Q: What is the target, and where is the site?

A: It is an ester cyclase from a Chloroflexota bacterium, possibly just one domain of it. The site is mostly helical, with adjoining loops. The structures and binding effects here are a prediction model's guesses, presumably sensible but not measured.

Q: The target sequence is: MKKPIEDNLHLNVNVLDAYLYYALHSYPMASHEGDQHMRESTWETNKVLLLQLFEQAIHRGNLAIVDEIFSNDFLDHSTPGQPAGPQGVKDYFISIRTGFPDMRVAIDDIIAEGDRVVVRTTWHGTHQGTYEGVPPTGRQAARTLIQIFRIRDGRIVEEWNEGGGLLDSVQKDSR

The starting binder, a nanobody, is: DVQLQASGGGSVQAGGSLRLSCVASQNIFSSVLVGWYRQVPGSQRERVALIFFDKPGYAGSVEGRFTISRDNAKNSIYLQMNNLKPEDSAVYYCRAVFRRAYWGQGTQVTVSS

Modelled complex:
Amino acid sequence: MKKPIEDNLHLNVNVLDAYLYYALHSYPMASHEGDQHMRESTWETNKVLLLQLFEQAIHRGNLAIVDEIFSNDFLDHSTPGQPAGPQGVKDYFISIRTGFPDMRVAIDDIIAEGDRVVVRTTWHGTHQGTYEGVPPTGRQAARTLIQIFRIRDGRIVEEWNEGGGLLDSVQKDSR
Amino acid sequence: DVQLQASGGGSVQAGGSLRLSCVASQNIFSSVLVGWYRQVPGSQRERVALIFFDKPGYAGSVEGRFTISRDNAKNSIYLQMNNLKPEDSAVYYCRAVFRRAYWGQGTQVTVSS
């Protein structure tokens, strides 16, 4: 498998299988960055950080990971009013898992450059609990999301995101 | 700080087996990306076998011959290398990734034809 322009493989499988395939079929690790003992792993480490987030917090419900990988100063620029730090992130993942206990995240693209990671994802779940005040409908929900994360010292410090709402697909008339 | 120590390298004839071990000073292998990498002089370091959470994966050149495993009680990962070939000769490194990467010191594997 070739790596250069095709690092953005479209991945429709679970996070673990996608990462293993990508990592094991990529070019050998290069040391072309200015600081050899740390630079060669920066983009991989940043990608792994985000893959761990989705697997632990969404797929496995392990919200303790959020305290480990988000800065106390974390800010989501696309969610005005969310308190700084990891608690807002945990509250968001709790709300997702409450509304959609079977939620799965597919990684469609993951791109790392410098201190940033861009992730394009597709979220799939069944509306089985109250979410944003809407009682369960039993319908399938899906959305796509693009998130940009900035990472400092192995912790996520800020995020921007764009995408559709999960309720967009479940608020259609089921009667 | 986490420290990793790799061992178990040595010399063996083609077709032989070796088992590499990597011990961590802290319980880092239970929850992160861990694995084995190898490098020959003058070449870039390449991935050999990885465990991401509980899923192992292998480079095509070693699949079916090498087996990675983890023992969380001993803070260790292992690489069982069977049917070794001269092209498997390299310095082997263990690695763990959580928030940053940690590398073990290398252990030399030499396979003679």
């Amino acid at each position: 498998m070739k790596k250069p322009i095709e690092d953005n493989l479209h991945l429709n499988v679970n996070v673990l299988d996608a990462y293993l395939y990508y990592a094991l079929h990529s070019y050998p690790m290069a040391s072309h960055e200015g600081d050899q003992h740390m630079r060669e792993s920066t983009w991989e480490t940043n990608k792994v950080l985000l893959l761990q987030l989705f697997e632990q917090a969404i797929h496995r419900g392990n919200l303790a990971i959020v305290d480990e990988i988000f800065s106390n100063d974390f800010l989501d620029h696309s969610t005005p009013g969310q308190p700084a730090g990891p608690q807002g992130v945990k509250d968001y993942f709790i709300s997702i898992r409450t509304g959609f206990p079977d939620m799965r995240v597919a990684i469609d693209d993951i791109i790392a450059e410098g201190d940033r990671v861009v992730v394009r994802t597709t979220w799939h779940g069944t509306h089985q609990g109250t979410y944003e005040g809407v009682p369960p409908t039993g319908r399938q929900a899906a959305r796509t999301l693009i998130q940009i994360f900035r990472i400092r010292d192995g912790r996520i410090v800020e995020e921007w995101n764009e995408g559709g709402g999960l309720l967009d697909s479940v608020q259609k008339d089921s009667r | 700080d986490v420290q990793l120590q790799a061992s178990g390298g040595g010399s063996v004839q083609a077709g032989g087996s070796l088992r590499l071990s990597c011990v961590a000073s802290q319980n880092i292998f239970s929850s992160v990306l861990v694995g084995w990498y190898r490098q020959v002089p003058g070449s870039q370091r390449e991935r050999v076998a990885l465990i991401f959470f509980d899923k192992p994966g292998y480079a095509g050149s070693v699949e079916g011959r090498f087996t990675i495993s983890r023992d969380n009680a001993k803070n260790s990962i292992y690489l069982q290398m069977n049917n070794l070939k001269p092209e498997d000769s390299a310095v082997y490194y263990c690695r763990a990734v959580f928030r940053r990467a940690y590398w073990g010191q290398g252990t030399q594997v030499t396979v003679s034809s």

Numbering runs sequentially along each chain, with no antibody scheme. What does F98L in the binder's CDR3 do?

A: It is predicted to diminish binding. Neither this variant nor the start has a reliable pose, so contacts offer no explanation. The start remains the incumbent, the best design so far.

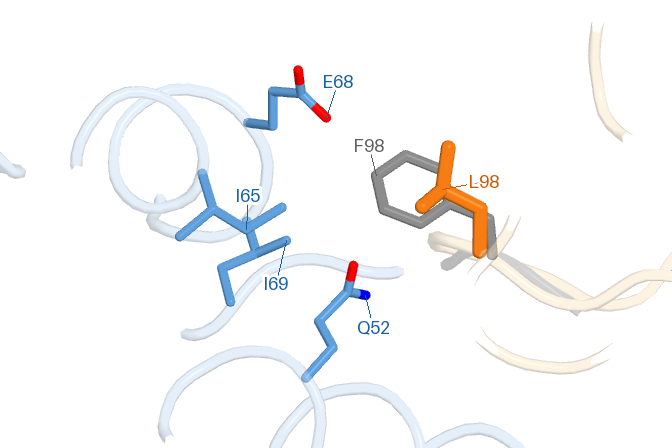
F98L near target Gln52, Ile65, Glu68 and Ile69, with the old side chain gray, the new one orange and target residues blue. The close-ups each come from a single predicted structure, whose polar contacts are dashed; the text follows the consensus of the predictions, so the two can differ.

Q: What about S31K in CDR1?

A: This variant is predicted to bind more tightly and becomes the incumbent. A credible pose emerges, in which Lys31 forms a salt bridge with target Glu68 and its backbone hydrogen-bonds to target Gln52. Lysine's reach and charge may help settle the loop.

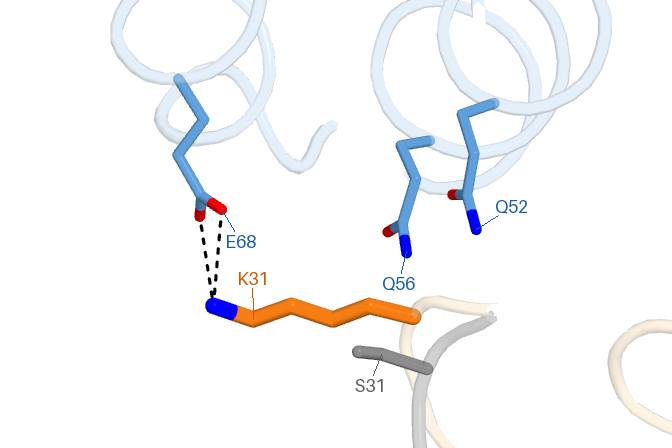
S31K with target Gln52, Gln56 and Glu68.

Q: And F52L in CDR2?

A: Predicted binding is about the same, so Phe52 stays. Phenylalanine rests against target Leu16, Leu51 and Gln52, leucine against Leu16, Tyr19 and Leu20. This greasy patch seems to accept either.

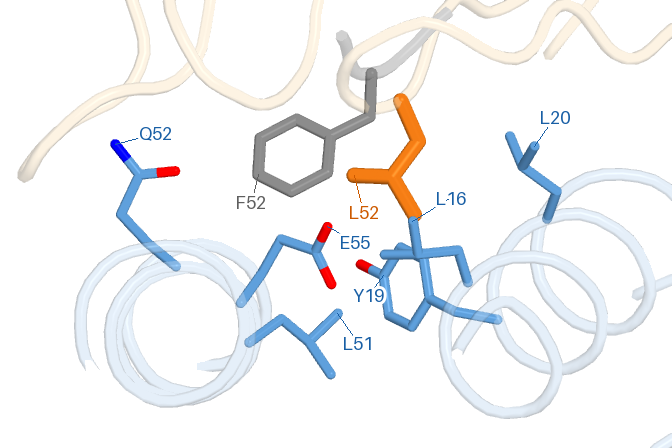
F52L with target Leu16, Tyr19, Leu20 and Leu51.

Q: How does K31N/R95F, in CDR1 and CDR3, fare?

A: It is predicted to bind far more weakly and is dropped. No dependable pose remains. Lys31 and Arg95 pair with target Glu68 and Glu44 respectively, and removing both charges may be the cause, though neither mutation is isolated.

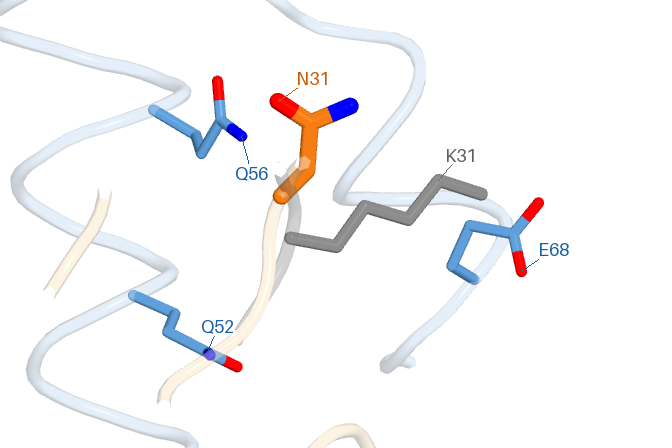
K31N with target Gln52, Gln56 and Glu68.

Q: What does Y58V do in CDR2?

A: It leaves predicted binding essentially unchanged and is not kept. Both side chains only graze target Leu24, so the ring probably contributes little.

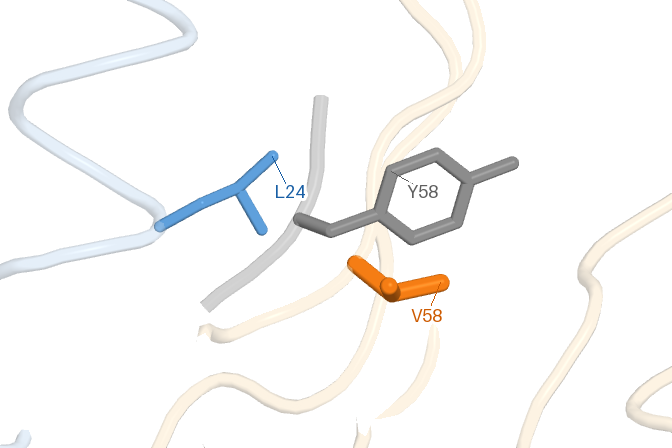
Y58V with target Leu24.

Q: What about F53L/V97A, in CDR2 and CDR3?

A: The pair is predicted to diminish binding and is discarded. The pose becomes uncertain. In the incumbent, Phe53 lies against target Gln52, Glu55, Gln56 and Arg60, and Val97 against target Thr45 and Val48. Shrinking either could cost packing.

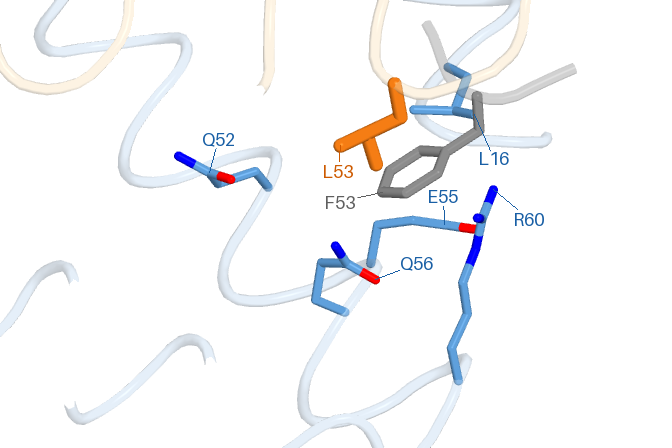
F53L with target Gln52, Glu55, Gln56 and Arg60.

Q: And S30D/F52I, in CDR1 and CDR2?

A: Predicted binding holds level, and the incumbent stands. Ser30 brushes target Gln56, while Asp30 has no stable partner. Ile52 covers target Leu16, Tyr19, Leu20 and Leu51, again suggesting a patch tolerant of different hydrophobic shapes.

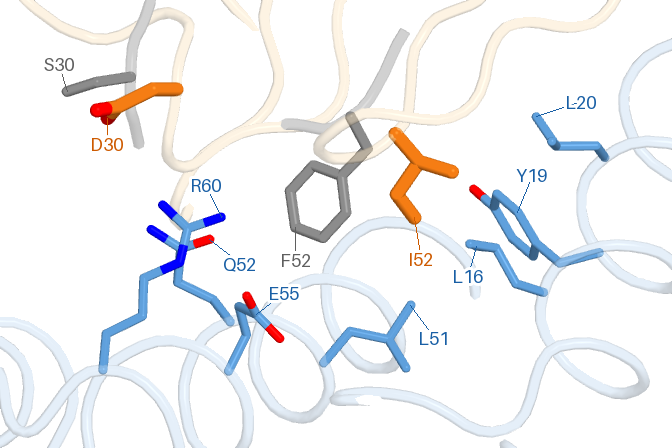
S30D/F52I with target Leu16, Tyr19, Leu20 and Leu51.

Q: What happens with S30A/K31Y in CDR1?

A: It is predicted to bind about as tightly and is not adopted. Neither new residue holds a target contact, so the salt bridge to target Glu68 is evidently dispensable here. The contacts do not explain why losing it costs nothing.

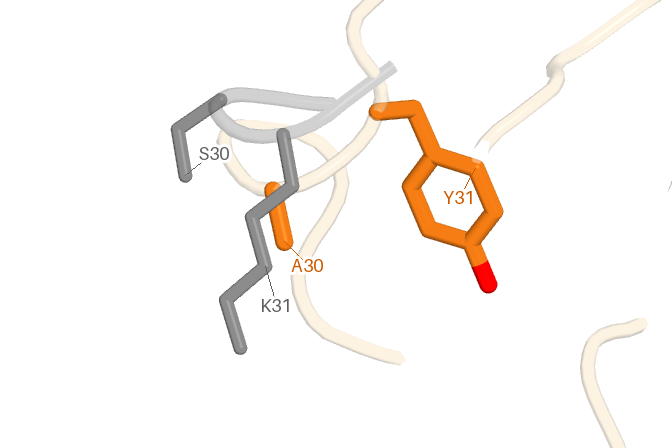
S30A/K31Y, with the old binder laid onto the new pose and no target residue close enough to draw.

Q: How about F53R/A59R in CDR2?

A: Together they are predicted to diminish binding sharply, so both go. No trustworthy pose is left. Arg53 might be repelled by target Arg60, which Phe53 touches, or Arg59 might crowd a spot where alanine just reaches target Leu24.

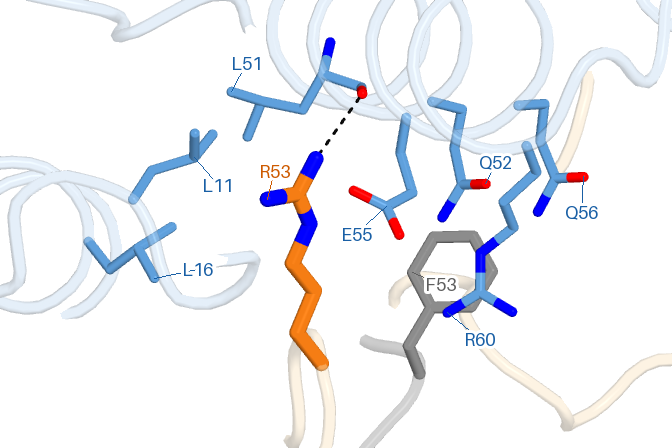
F53R with target Gln52, Glu55, Gln56 and Arg60.

Q: What does R95K do in CDR3?

A: No real change in binding is predicted, and Arg95 stays. Lysine loses arginine's packing on target Met29 but keeps the salt bridge to target Glu44, suggesting that charge matters more than shape here.

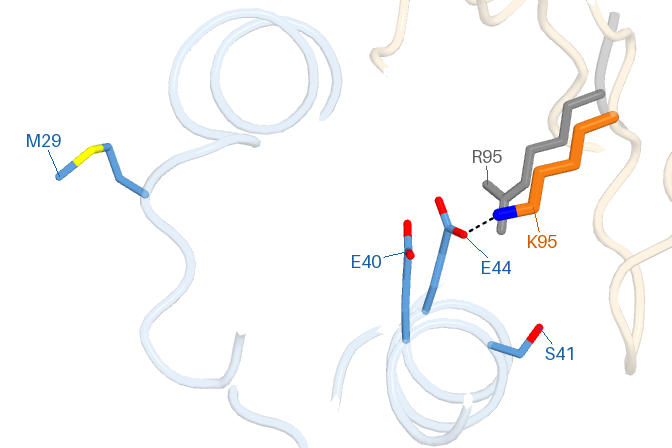
R95K with target Met29 and Glu44.

Q: And L33K in CDR1?

A: This design is predicted to bind much more weakly and is set aside. Leu33 nestles against target Tyr19 and Val48, whereas the lysine variant has no reliable pose. Burying a charge against those largely nonpolar side chains is probably costly.

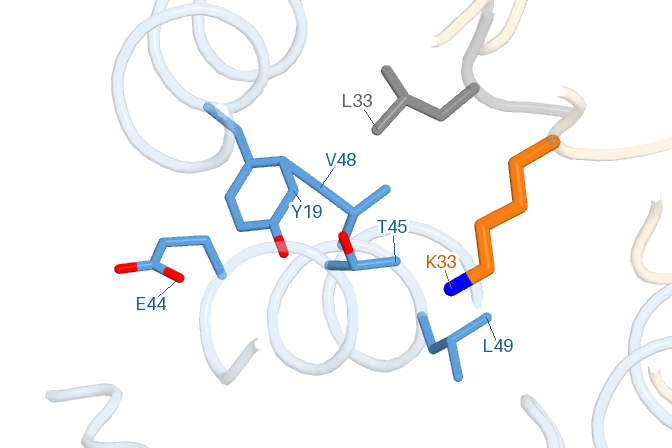
L33K with target Tyr19, Glu44 and Val48.

Q: What about F53I/P56T in CDR2?

A: The pair is predicted to boost binding, giving a new incumbent. Ile53 keeps target Gln52, Glu55 and Gln56 but trades Arg60 for Leu16, a natural partner for an aliphatic side chain. Thr56, like proline, only skims target Leu20. Binder Val32 also gains packing on target Val48 and Gln52. Either mutation could be responsible.

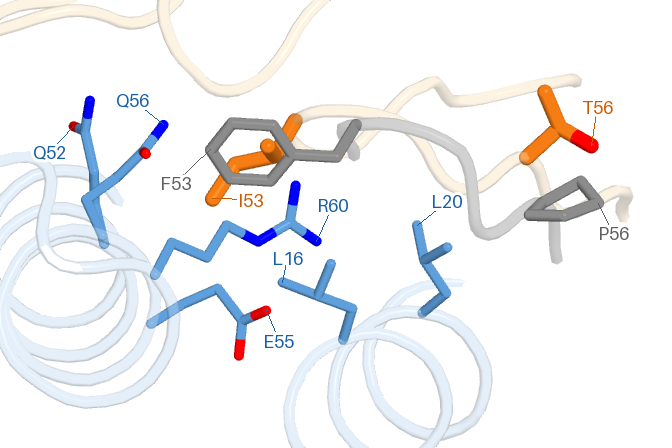
F53I/P56T with target Leu16, Leu20, Gln52 and Glu55.

Q: How does Y58E in CDR2 compare?

A: Predicted binding is much the same, so Tyr58 remains. Glutamate, like tyrosine, hardly meets target Leu24, and this peripheral position seems to tolerate even a charge.

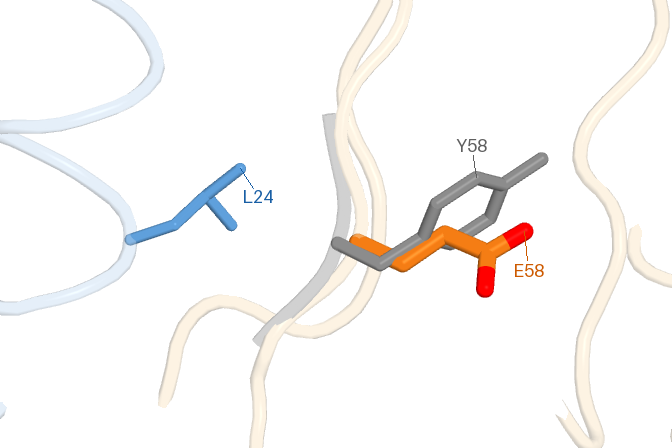
Y58E with target Leu24.

Q: And G57L/F98L, in CDR2 and CDR3?

A: Far weaker binding is predicted, and neither is kept. The pose is no longer dependable. Gly57 sits just off target Leu20 and Leu24, while Phe98 spreads over target Gln52, Ile65, Glu68 and Ile69. F98L alone also fares worse in the first round, so losing the ring may hurt, but Leu57 could share the blame.

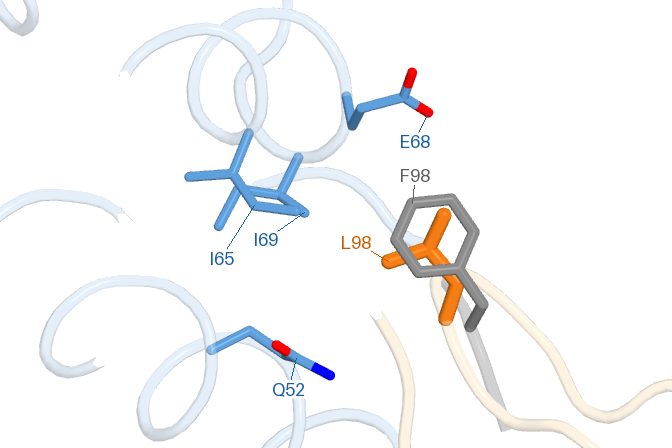
F98L with target Gln52, Ile65, Glu68 and Ile69.

Q: What does G57Q do in CDR2?

A: It is predicted to diminish binding, so Gly57 stays. Glutamine packs on target Leu20, which glycine only grazes, but binder Val32 loses target Val48 and Gln52, and binder Leu33 loses target Tyr19. Despite gains at binder Lys31 and Phe52, a side chain here may nudge the nanobody out of place.

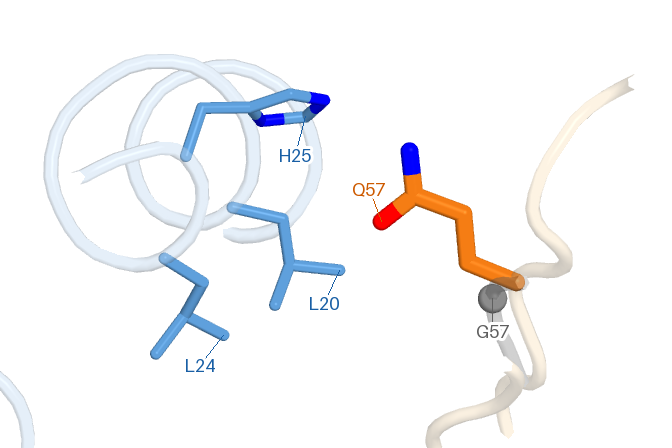
G57Q with target Leu20, Leu24 and His25.

Q: What about V32H/R99K, in CDR1 and CDR3?

A: This variant is predicted to bind more tightly and takes over as incumbent. His32 gives up valine's packing, only brushing target Gln52. Arg99 hydrogen-bonds to the backbone of target Asp153 and Gly154, whereas Lys99 bonds to that of target Glu68. It stops packing on the like-charged target Arg155, though it stays close. Binder Lys31 also regains contact with target Gln52 and Glu68. Eased repulsion may help, but neither mutation is tested alone.

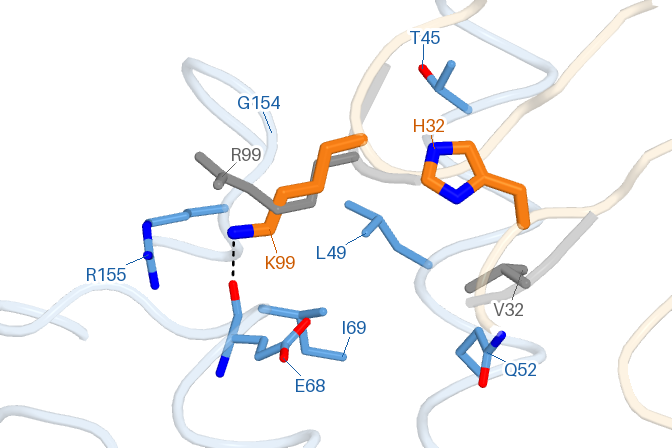
V32H/R99K with target Gln52, Glu68, Gly154 and Arg155.

Q: And D54E/F98Y, in CDR2 and CDR3?

A: Predicted binding stays about even, and the pair is passed over. Either acid at 54 forms a salt bridge with target Arg60. Tyr98 keeps phenylalanine's contacts with target Leu49 and Gln52, swapping Ile69 for Glu68. Preserving the charge and the ring seems sufficient.

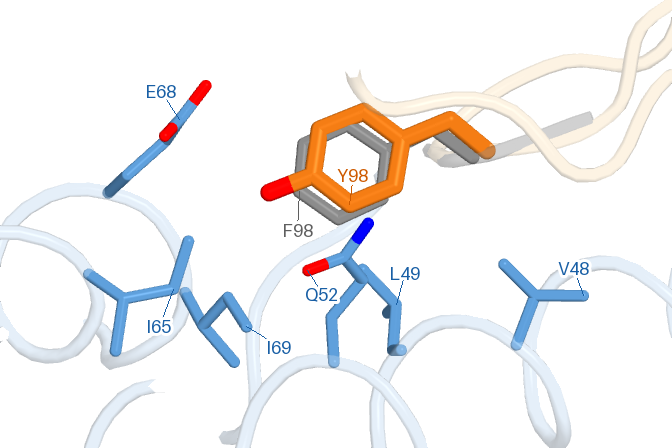
F98Y with target Leu49, Gln52, Glu68 and Ile69.

Q: How does K55R in CDR2 fare?

A: It is predicted to boost binding and is carried forward. Both residues touch target Leu16 and form a salt bridge with target Asp17, but arginine's packing shifts from Asp17 to Asn14. Its broad, flat tip may fit this surface better.

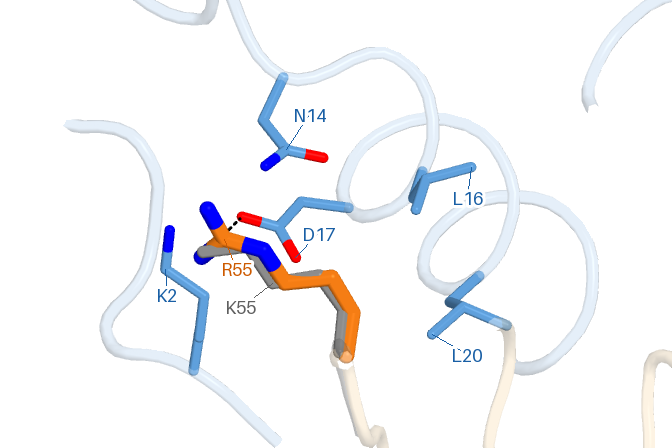
K55R with target Asn14, Leu16 and Asp17.

Q: Which design is best overall?

A: The one carrying S31K/V32H/F53I/K55R/P56T/R99K. It is predicted to bind far more tightly than the start, with moderate confidence in its interface.

Its sequence is: DVQLQASGGGSVQAGGSLRLSCVASQNIFSKHLVGWYRQVPGSQRERVALIFIDRTGYAGSVEGRFTISRDNAKNSIYLQMNNLKPEDSAVYYCRAVFKRAYWGQGTQVTVSS

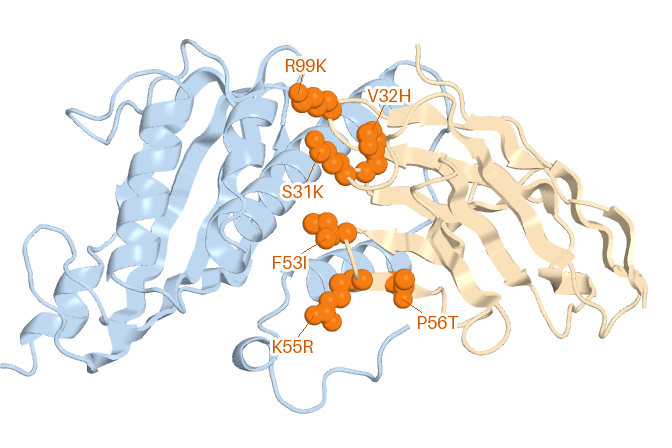
The final complex, with the target pale blue, the binder pale orange and side chains that differ from the start as orange spheres.

Q: What does this target want from a binder?

A: The predictions favor hydrophobic packing flanked by matched charges. Binder Leu33 and Val97 cover target Val48, while a hydrophobic residue at 52 and Ile53 meet target Leu16. An aromatic ring at 98 lies across target Leu49 and Gln52. Framework residues Tyr37, Arg47 and Trp103 gather around target Met29, though no round varies them.

Among binder charges, they favor arginine at 55 for target Asp17, an acid at 54 for target Arg60, and arginine or lysine at 95 for target Glu44. Lysine at 31 beats serine, although its salt bridge is not essential, and Lys99 is favored in combination with His32. Positions 30 and 58 appear permissive.

They disfavor lysine at 33, leucine at 98, replacing Gly57 with a bulky residue, arginines at 53 and 59 together, and removing the positive charges at both 31 and 95.